The target is VapC, a ribonuclease from Pseudomonadota whose family supplies the toxins of many bacterial toxin-antitoxin systems. The site of interest is a largely helical surface, with exposed nonpolar side chains bordered by charged and polar ones.

Target sequence: MYLIDTNIIIYHLANMPQAVYFLDNHRNQLAISTITVAEVLSFPMNDETLATMHRFLEDNFTWLDVSRDIVLKTAEIRRQKKTKTPDALIAATALQHGLILVSRNEKDFKHLPLKLINPMGN

Starting sequence of the 70-residue minibinder: MKLTPEQKILIQRQRVVAYYMLKDPKEFGLTEETKKIIKEFLKNPKDPEKFARFIELKDELFKKELSEEN

The predicted pose of the binder on its target:
């Protein structure tokens, strides 16, 4: 199962073929953090688009809450290495659930002990 | 001056992309000139000229980012 980062959702909105193909090819294997849901749905949009985006996220992803264990792991990551809180939260979620992180920002996560795929690069 | 429902949705999706790009200008290599283009689109997103300029910029910058080794 794959944990999808915000930037991949945005590239999908921008109709970038690599993001579209990755999400389509792994349709039943996608997870998203509720922090990422909050970030995506916080961008300015009208009510119709908001409803469409909400349904897209609900229909296509398993939503993972930020558990107490994830919060504690996030704090541990930040104590050990300089890491922004949103990045540390996503990394902790991937680690606690044994997931592969899917993100464009390889360099933001390379200092962490997680598996990462970047469908946008090579 | 009527926009189809599909055109309205497309415009809103591109507004989300535009806001995301402004959130992290370094990721997209934004200059003051390209930020101005994005902000002009966001001020009047239904203007066909502003929309087209944003789409051209978005496509160029996303292609450039993908072709760079990171």
């Amino acid at each position: 199962m794959y944990l999808i980062d915000t930037n991949i959702i945005i590239y999908h909105l921008a109709n970038m073929p690599q993001a579209v193909y990755f999400l389509d090819n792994h349709r039943n294997q996608l997870a998203i953090s509720t922090i990422t849901v909050a970030e995506v749905l916080s961008f300015p949009m009208n009510d119709e688009t908001l409803a469409t985006m909400h349904r897209f996220l609900e229909d296509n992803f398993t939503w993972l809450d930020v558990s107490r264990d994830i919060v504690l792991k996030t704090a541990e990551i930040r104590r050990q290495k300089k890491t922004k809180t949103p990045d540390a939260l996503i990394a902790a979620t991937a680690l606690q659930h044994g997931l592969i992180l899917v993100s464009r920002n390889e360099k933001d996560f390379k200092h962490l002990p997680l598996k990462l795929i970047n469908p946008m690069g090579n | 001056m009527k926009l189809t429902p599909e055109q309205k949705i497309l415009i809103q999706r591109q507004r989300v992309v535009a806001y995301y790009m402004l959130k992290d200008p370094k990721e997209f290599g934004l200059t003051e000139e390209t930020k101005k283009i994005i902000k002009e689109f966001l001020k009047n997103p239904k203007d066909p000229e502003k929309f087209a300029r944003f789409i051209e910029l978005k496509d160029e910058l996303f292609k450039k980012e993908l072709s760079e080794e990171n």

All structures, and all gains, losses and ties described here, are computed rather than measured.

In the starting model, binder helix 1 lies across target Ile10, Leu13, Ala14 and Phe43, while helix 3 meets target Tyr11, Met16, Arg104 and Met120. Each candidate is made from the best design so far, called the parent, and compared with it.

## Candidate 1: F62I

Binder Phe62, in helix 3, rests against target Tyr11, Ala14 and Met16. With F62I, predicted binding improves over the parent.

Ile62 keeps the contacts with Tyr11 and Met16 but leaves Ala14, and binder Val16 now reaches target Met45. A smaller, branched hydrophobic side chain may let the helices settle more comfortably. F62I is carried forward.

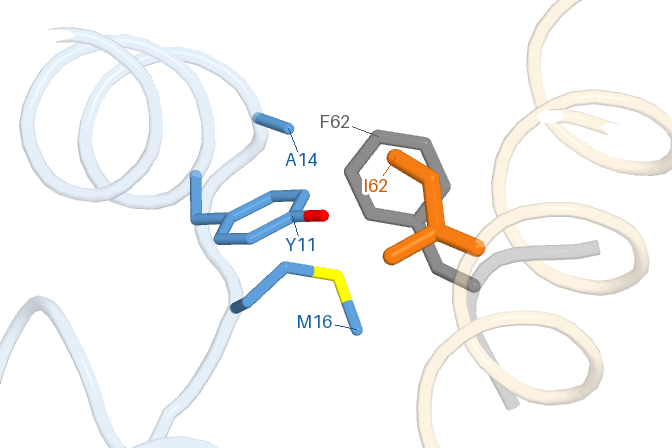
F62I beside target Tyr11, Ala14 and Met16, with the old side chain in gray, the new one in orange and target residues in blue. Only one of the repeated predictions is pictured each time, with dashes for its possible hydrogen bonds; the description keeps to bonds found in a majority of the models.

## Candidate 2: E65D

Binder Glu65, in helix 3, hydrogen-bonds to target Tyr11 and holds target Arg104 through a salt bridge and a backbone hydrogen bond. Following E65D, the binder is expected to bind about as tightly as the parent.

Asp65, one carbon shorter, loses the bond to Tyr11 but keeps both links to Arg104 and also lies against it. The loss and gain may cancel. Glu65 stays.

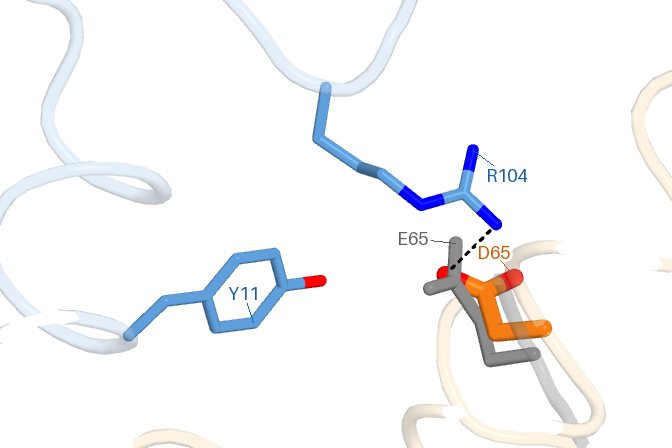
E65D with target Tyr11 and Arg104.

## Candidate 3: Y20S

Tyr20, in binder helix 1, touches target Asn7, Ile10 and Phe43. For this binder, Y20S is predicted to hinder binding.

Ser20 still meets Ile10 and Phe43 but no longer reaches Asn7. A small polar side chain probably covers this mostly nonpolar patch less well than tyrosine, so the loss may go beyond the missing contact. The parent is unchanged.

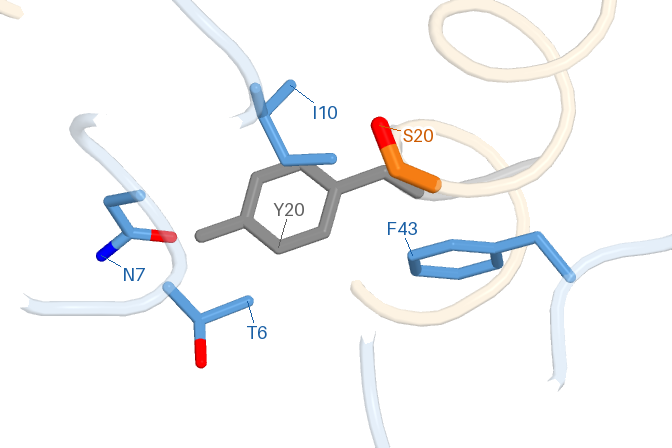
Y20S near target Thr6, Asn7, Ile10 and Phe43.

## Candidate 4: K63N

Binder Lys63, in helix 3, only grazes target Met16. For the binder carrying K63N, modelled association is on par with the parent.

Asn63 is just as marginal a neighbor of Met16. Exchanging a positive side chain for a neutral polar one seems to matter little at this edge, and the substitution is not kept.

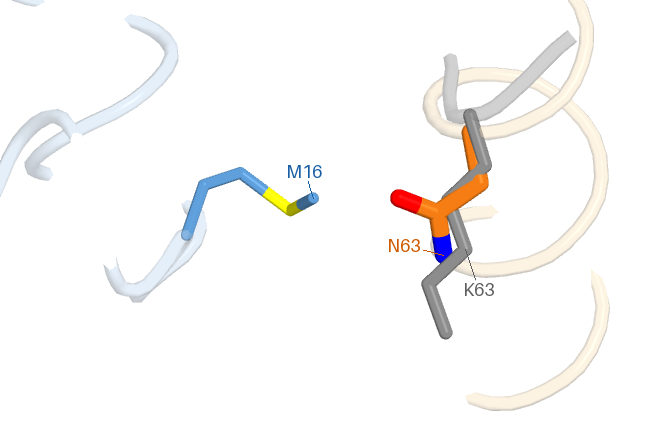
K63N next to target Met16.

## Candidate 5: R13I+Y20F

In binder helix 1, Arg13 leans on target Leu13, and Tyr20 contacts target Asn7, Ile10 and Phe43. R13I+Y20F is predicted to leave the binder far less able to bind.

The binder shifts on the target. Ile13 retains Leu13, while Phe20 meets target Thr6, Ile10 and Glu39 and leaves Phe43. Binder Val16 and Ile62 lose their contacts with target Leu13 and Tyr11, respectively, and new contacts from binder Ile9 and Glu27 apparently do not compensate. The polar groups removed may help position helix 1, but the effects of the two substitutions cannot be separated. Both are dropped.

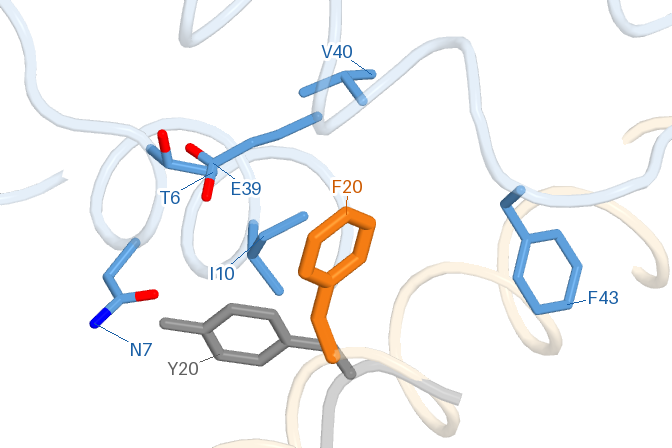
Y20F among target Thr6, Asn7, Ile10, Glu39, Val40 and Phe43.

## Candidate 6: V17L+E69I

Binder Val17, in helix 1, sits against target Leu13 and Ala14, while Glu69, in the binder's tail, skims target Arg104, Lys107 and Asn122. With V17L+E69I, the predicted interface is worse than the parent's.

Leu17 contacts target Ile10, Tyr11 and Ala14, and Ile69 only brushes target Glu106 and Asn118. The binder moves, and its Lys58 loses a hydrogen bond to the Ala14 backbone. Leucine may be too large for a closely fitted spot, although the tail substitution could contribute. Neither is kept.

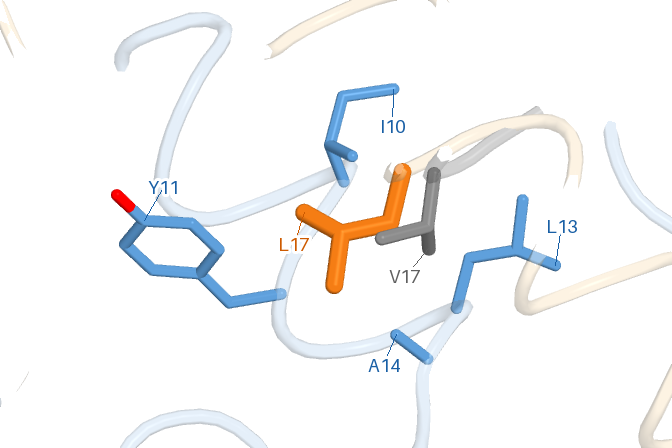
V17L against target Ile10, Tyr11, Leu13 and Ala14.

## Candidate 7: K23E+K63E

Binder Lys23, in helix 1, forms a salt bridge with target Glu39, and binder Lys63 lies at the fringe of target Met16. With K23E+K63E, computed binding improves over the parent.

Glu23 gives up the salt bridge and rests on target Phe43, Glu63 has no lasting contact, and binder Gln12 stops packing against target Asn46. These contacts do not readily explain the gain. The Phe43 contact or the more negative overall charge might contribute. Both substitutions enter the parent.

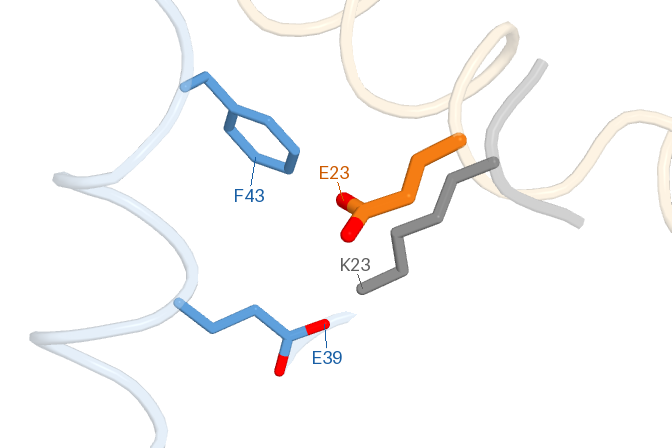
K23E with target Glu39 and Phe43.

## Candidate 8: R13A+L66M

In this parent, binder Arg13 hydrogen-bonds to the side chain and backbone of target His12 and touches Leu13. Binder Leu66, in helix 3, nestles among target Tyr11, Arg104 and Met120, with a backbone hydrogen bond to Arg104. Following R13A+L66M, the binder is expected to bind much less tightly.

Ala13 retains only Leu13, and Met66 only Met120. The missing hydrogen bonds and the thinner packing are both plausible causes. The pair is discarded.

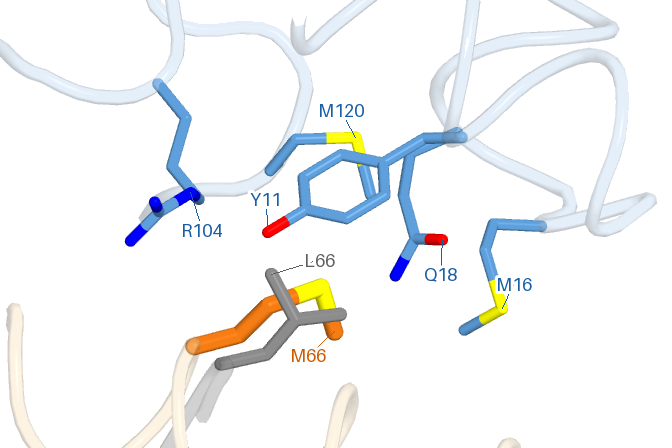
L66M near target Tyr11, Met16, Gln18, Arg104 and Met120.

## Candidate 9: Q12R

Gln12, in binder helix 1, now touches just target Thr49. Q12R is predicted to help binding.

Arg12 extends along target Glu48, Thr49 and Thr52, forming a salt bridge with Glu48 and a hydrogen bond to Thr52. Its length and positively charged tip appear to suit this acidic, polar stretch of helix. This candidate becomes the parent.

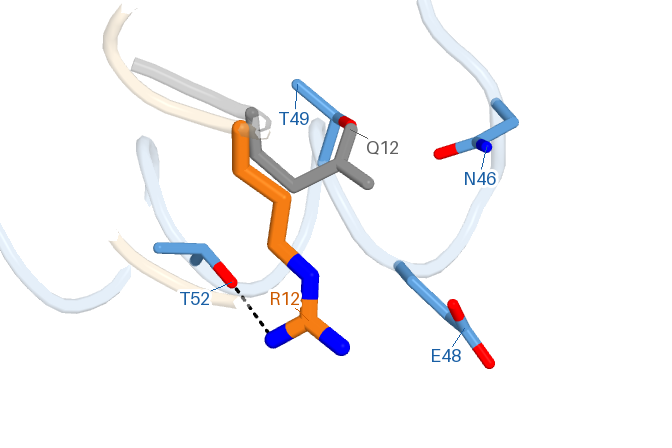
Q12R alongside target Asn46, Glu48, Thr49 and Thr52.

## Candidate 10: V16L+E65V

Binder Val16, in helix 1, is surrounded by target Leu13, Phe43, Met45 and Met53, while binder Glu65 bonds to target Tyr11 and Arg104. With V16L+E65V, modelled association is strongly disfavored relative to the parent.

Leu16 has the same neighbors, but Val65 keeps only the backbone bond to Arg104. Binder Arg12 and Arg13 also lose their hydrogen bonds to target Thr52 and His12. Since aspartate is tolerated at position 65, losing the negative charge is a likely cost, though extra bulk at position 16 may also disturb helix 1. The parent stands.

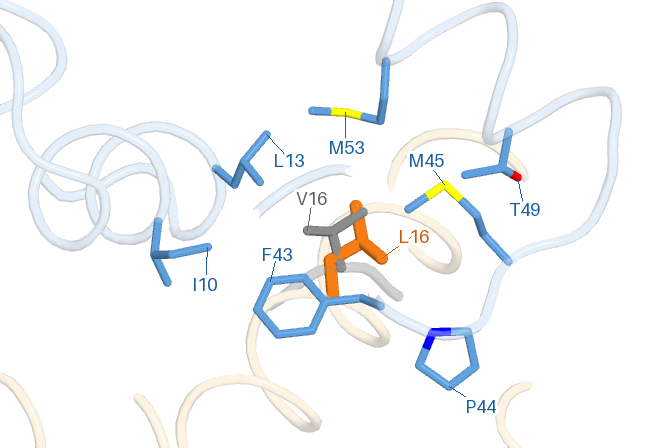
V16L amid target Ile10, Leu13, Phe43, Pro44, Met45, Thr49 and Met53.

## Candidate 11: V17A

Binder Val17 now contacts target Ile10, Leu13 and Ala14. V17A is predicted to leave the binder far less able to bind.

The variant cannot be placed reliably on the target, so its contacts are unknown. Removing two methyl groups probably leaves a gap at the nonpolar center of the interface. Together with the candidate containing V17L, this suggests a narrow size preference. Val17 stays.

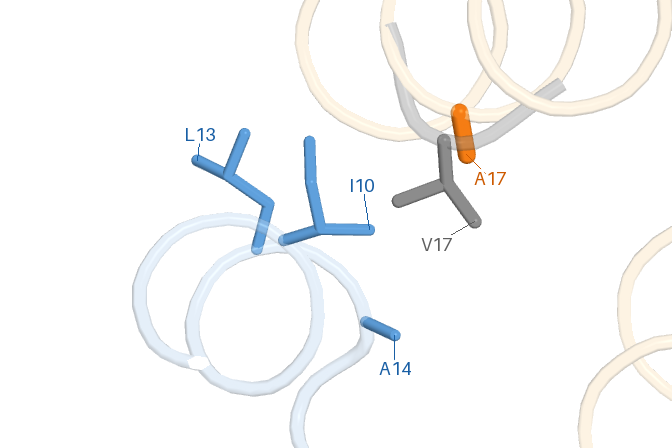
V17A, overlaid on the parent's pose, with target Ile10, Leu13 and Ala14.

## Candidate 12: D24R+E27D

Binder Asp24 and Glu27 lie in the loop after helix 1, and neither contacts the target consistently in this parent. With D24R+E27D, the predicted interface is better than the parent's.

Arg24 forms a salt bridge with target Glu39, the former partner of binder Lys23, while Asp27 has no stable partner. Binder Phe28, Glu65 and Asn70 gain contacts with target Tyr11, Arg104 and Lys107, respectively, although binder Val16 leaves target Met45. The new charge pair is a plausible explanation, but neither substitution is tested alone. Both are carried forward.

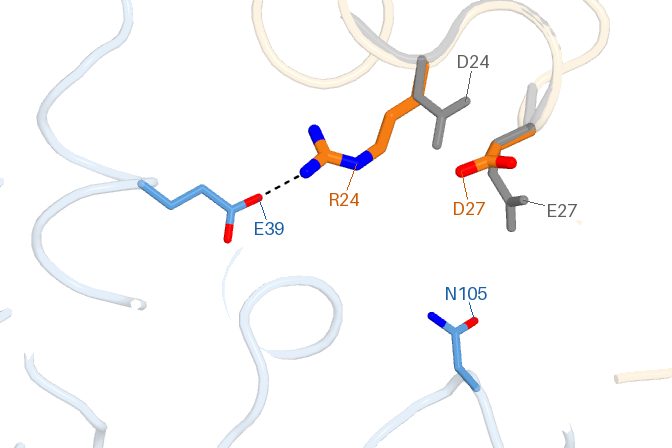
D24R+E27D with target Glu39 and Asn105.

## Candidate 13: I62A

Binder Ile62 rests on target Tyr11 and Met16. With I62A, predicted binding deteriorates sharply versus the parent.

No trustworthy bound arrangement emerges. Alanine is probably too short to reach both target side chains. Although isoleucine is favored over phenylalanine here, the position still seems to need substantial hydrophobic bulk. Ile62 is retained.

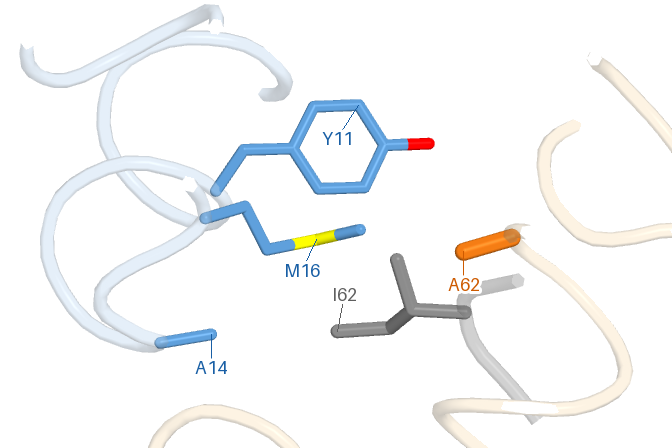
I62A beside target Tyr11, Ala14 and Met16.

## Candidate 14: Y20F+E68D

Binder Tyr20 lies against target Ile10 and Phe43, and Glu68, in the binder's tail, makes a backbone hydrogen bond to target Arg104. Following Y20F+E68D, the binder is expected to bind less tightly.

Phe20 keeps both neighbors, but Asp68 hardly reaches Arg104. Binder Asn70 also lets go of Arg104, and binder Phe28 leaves target Tyr11. A loosened tail could explain the decline. So could the missing hydroxyl, as both candidates containing Y20F fall behind, though neither isolates it. The pair is set aside.

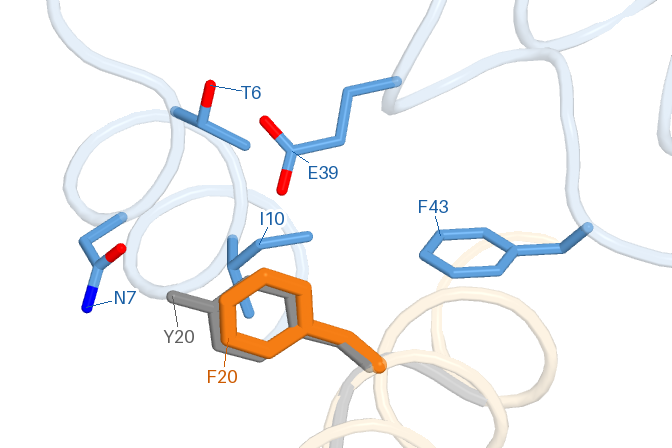
Y20F near target Thr6, Asn7, Ile10, Glu39 and Phe43.

## Candidate 15: R12Q+R13T

Binder Arg12 runs along target Glu48, Thr49 and Thr52, hydrogen-bonding to the last, while binder Arg13 bonds to target His12 and touches Leu13. For this binder, R12Q+R13T is predicted to hinder binding severely.

Gln12 touches target Asn46 and Thr49, and Thr13 only Leu13. The shorter side chains make none of the arginines' hydrogen bonds. R12Q undoes an earlier gain, so it probably accounts for some of the loss, and R13T may add to it. Both arginines remain.

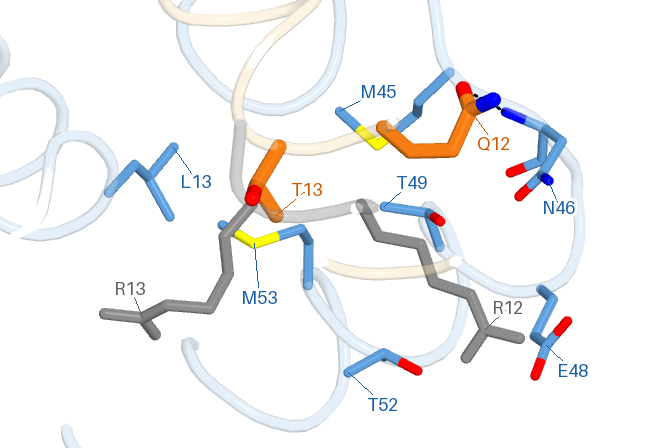
R12Q+R13T with target Leu13, Met45, Asn46, Glu48, Thr49, Thr52 and Met53.

## Candidate 16: E23L+E63W

Binder Glu23 leans on target Phe43, and binder Glu63 makes only glancing contact with target Met16. For the binder carrying E23L+E63W, computed association is heavily disfavored relative to the parent.

Leu23 keeps the Phe43 contact and Trp63 settles on Met16, but binder Phe28 leaves target Tyr11, and binder Glu65 and Asn70 each lose a contact with target Arg104. The local packing does not explain so large a drop. Lost negative charge or disruption elsewhere may be responsible. Neither substitution is kept.

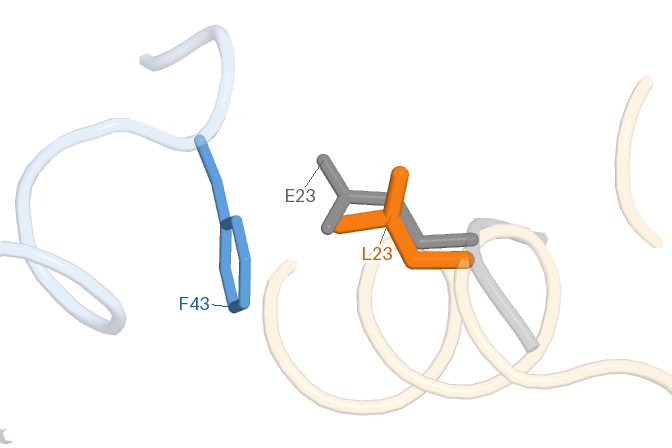
E23L against target Phe43.

## Candidate 17: L66W

Binder Leu66 fits among target Tyr11, Arg104 and Met120. L66W is expected to leave the binder much less able to bind.

Trp66 keeps Arg104 and Met120 but trades Tyr11 for target Met16 and Gln18. Across the interface, binder Arg12 and Val16 lose target Thr52 and Met53, respectively. The large ring may tilt the binder enough to loosen helix 1. Leu66 stays.

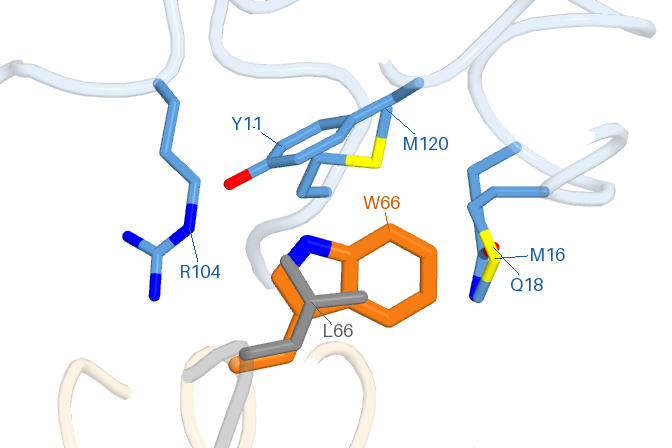
L66W among target Tyr11, Met16, Gln18, Arg104 and Met120.

## Candidate 18: L66I

The same binder Leu66, touching target Tyr11, Arg104 and Met120, is exchanged for its isomer. With L66I, the predicted interface is about equal to the parent's.

Ile66 holds Tyr11 and Met120 but not Arg104. Binder Glu63 gains contact with target Met16, while binder Asn70 stops packing against target Glu106. An aliphatic side chain of the same size seems to serve equally well, and the parent is retained.

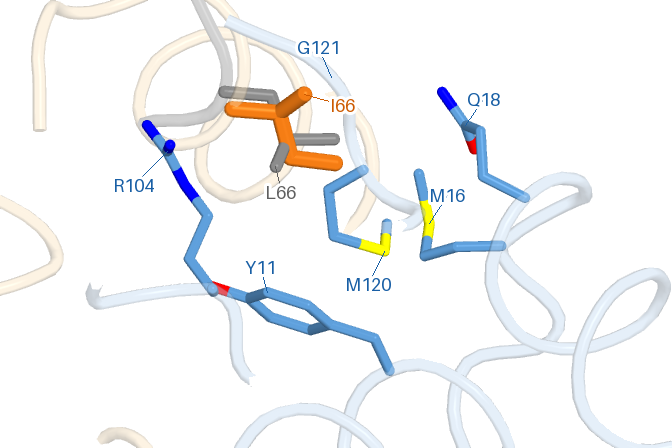
L66I with target Tyr11, Met16, Gln18, Arg104, Met120 and Gly121.

## What this target wants from a binder

The best design overall is candidate 12, which carries Q12R+K23E+D24R+E27D+F62I+K63E. It is predicted to bind far better than the starting design, and its interface is modelled with confidence.

Final sequence: MKLTPEQKILIRRQRVVAYYMLERPKDFGLTEETKKIIKEFLKNPKDPEKFARFIELKDELIEKELSEEN

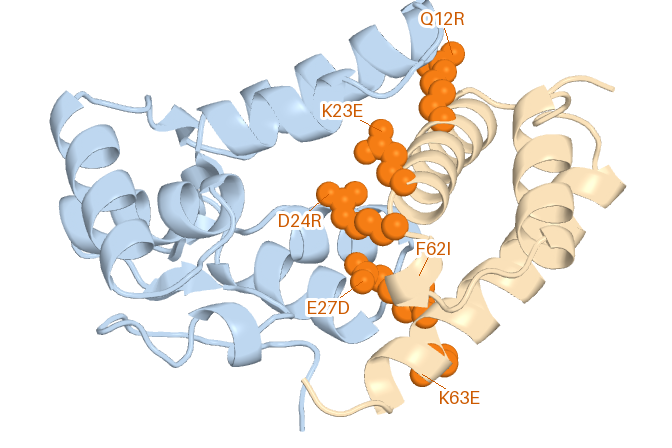
The whole final complex, with the target in pale blue, the binder in pale orange and the side chains that differ from the start as orange spheres.

The predictions favor a closely fitted hydrophobic center. Binder Val16, Val17 and Tyr20 cover the patch around target Ile10, Leu13 and Phe43, and binder Ile62 rests on target Tyr11 and Met16. At binder position 66, either leucine or isoleucine suits target Tyr11 and Met120.

Around that center, the favored designs offer matched polar partners. Arginines at binder positions 12, 13 and 24 reach the target's Glu48 and Thr52, its His12 and its Glu39, respectively. An acidic side chain at binder position 65 pairs with target Arg104, which the binder's tail also holds. Glutamates at binder positions 23 and 63 are favored as a pair, for reasons that remain unclear.

The predictions argue against alanine at binder positions 17 and 62, serine at 20 and tryptophan at 66. With less certainty, because the substitutions come in pairs, they also discourage enlarging Val16 or Val17, removing Arg13 or the Tyr20 hydroxyl, and replacing the acidic residues at the binder's rim with hydrophobic ones.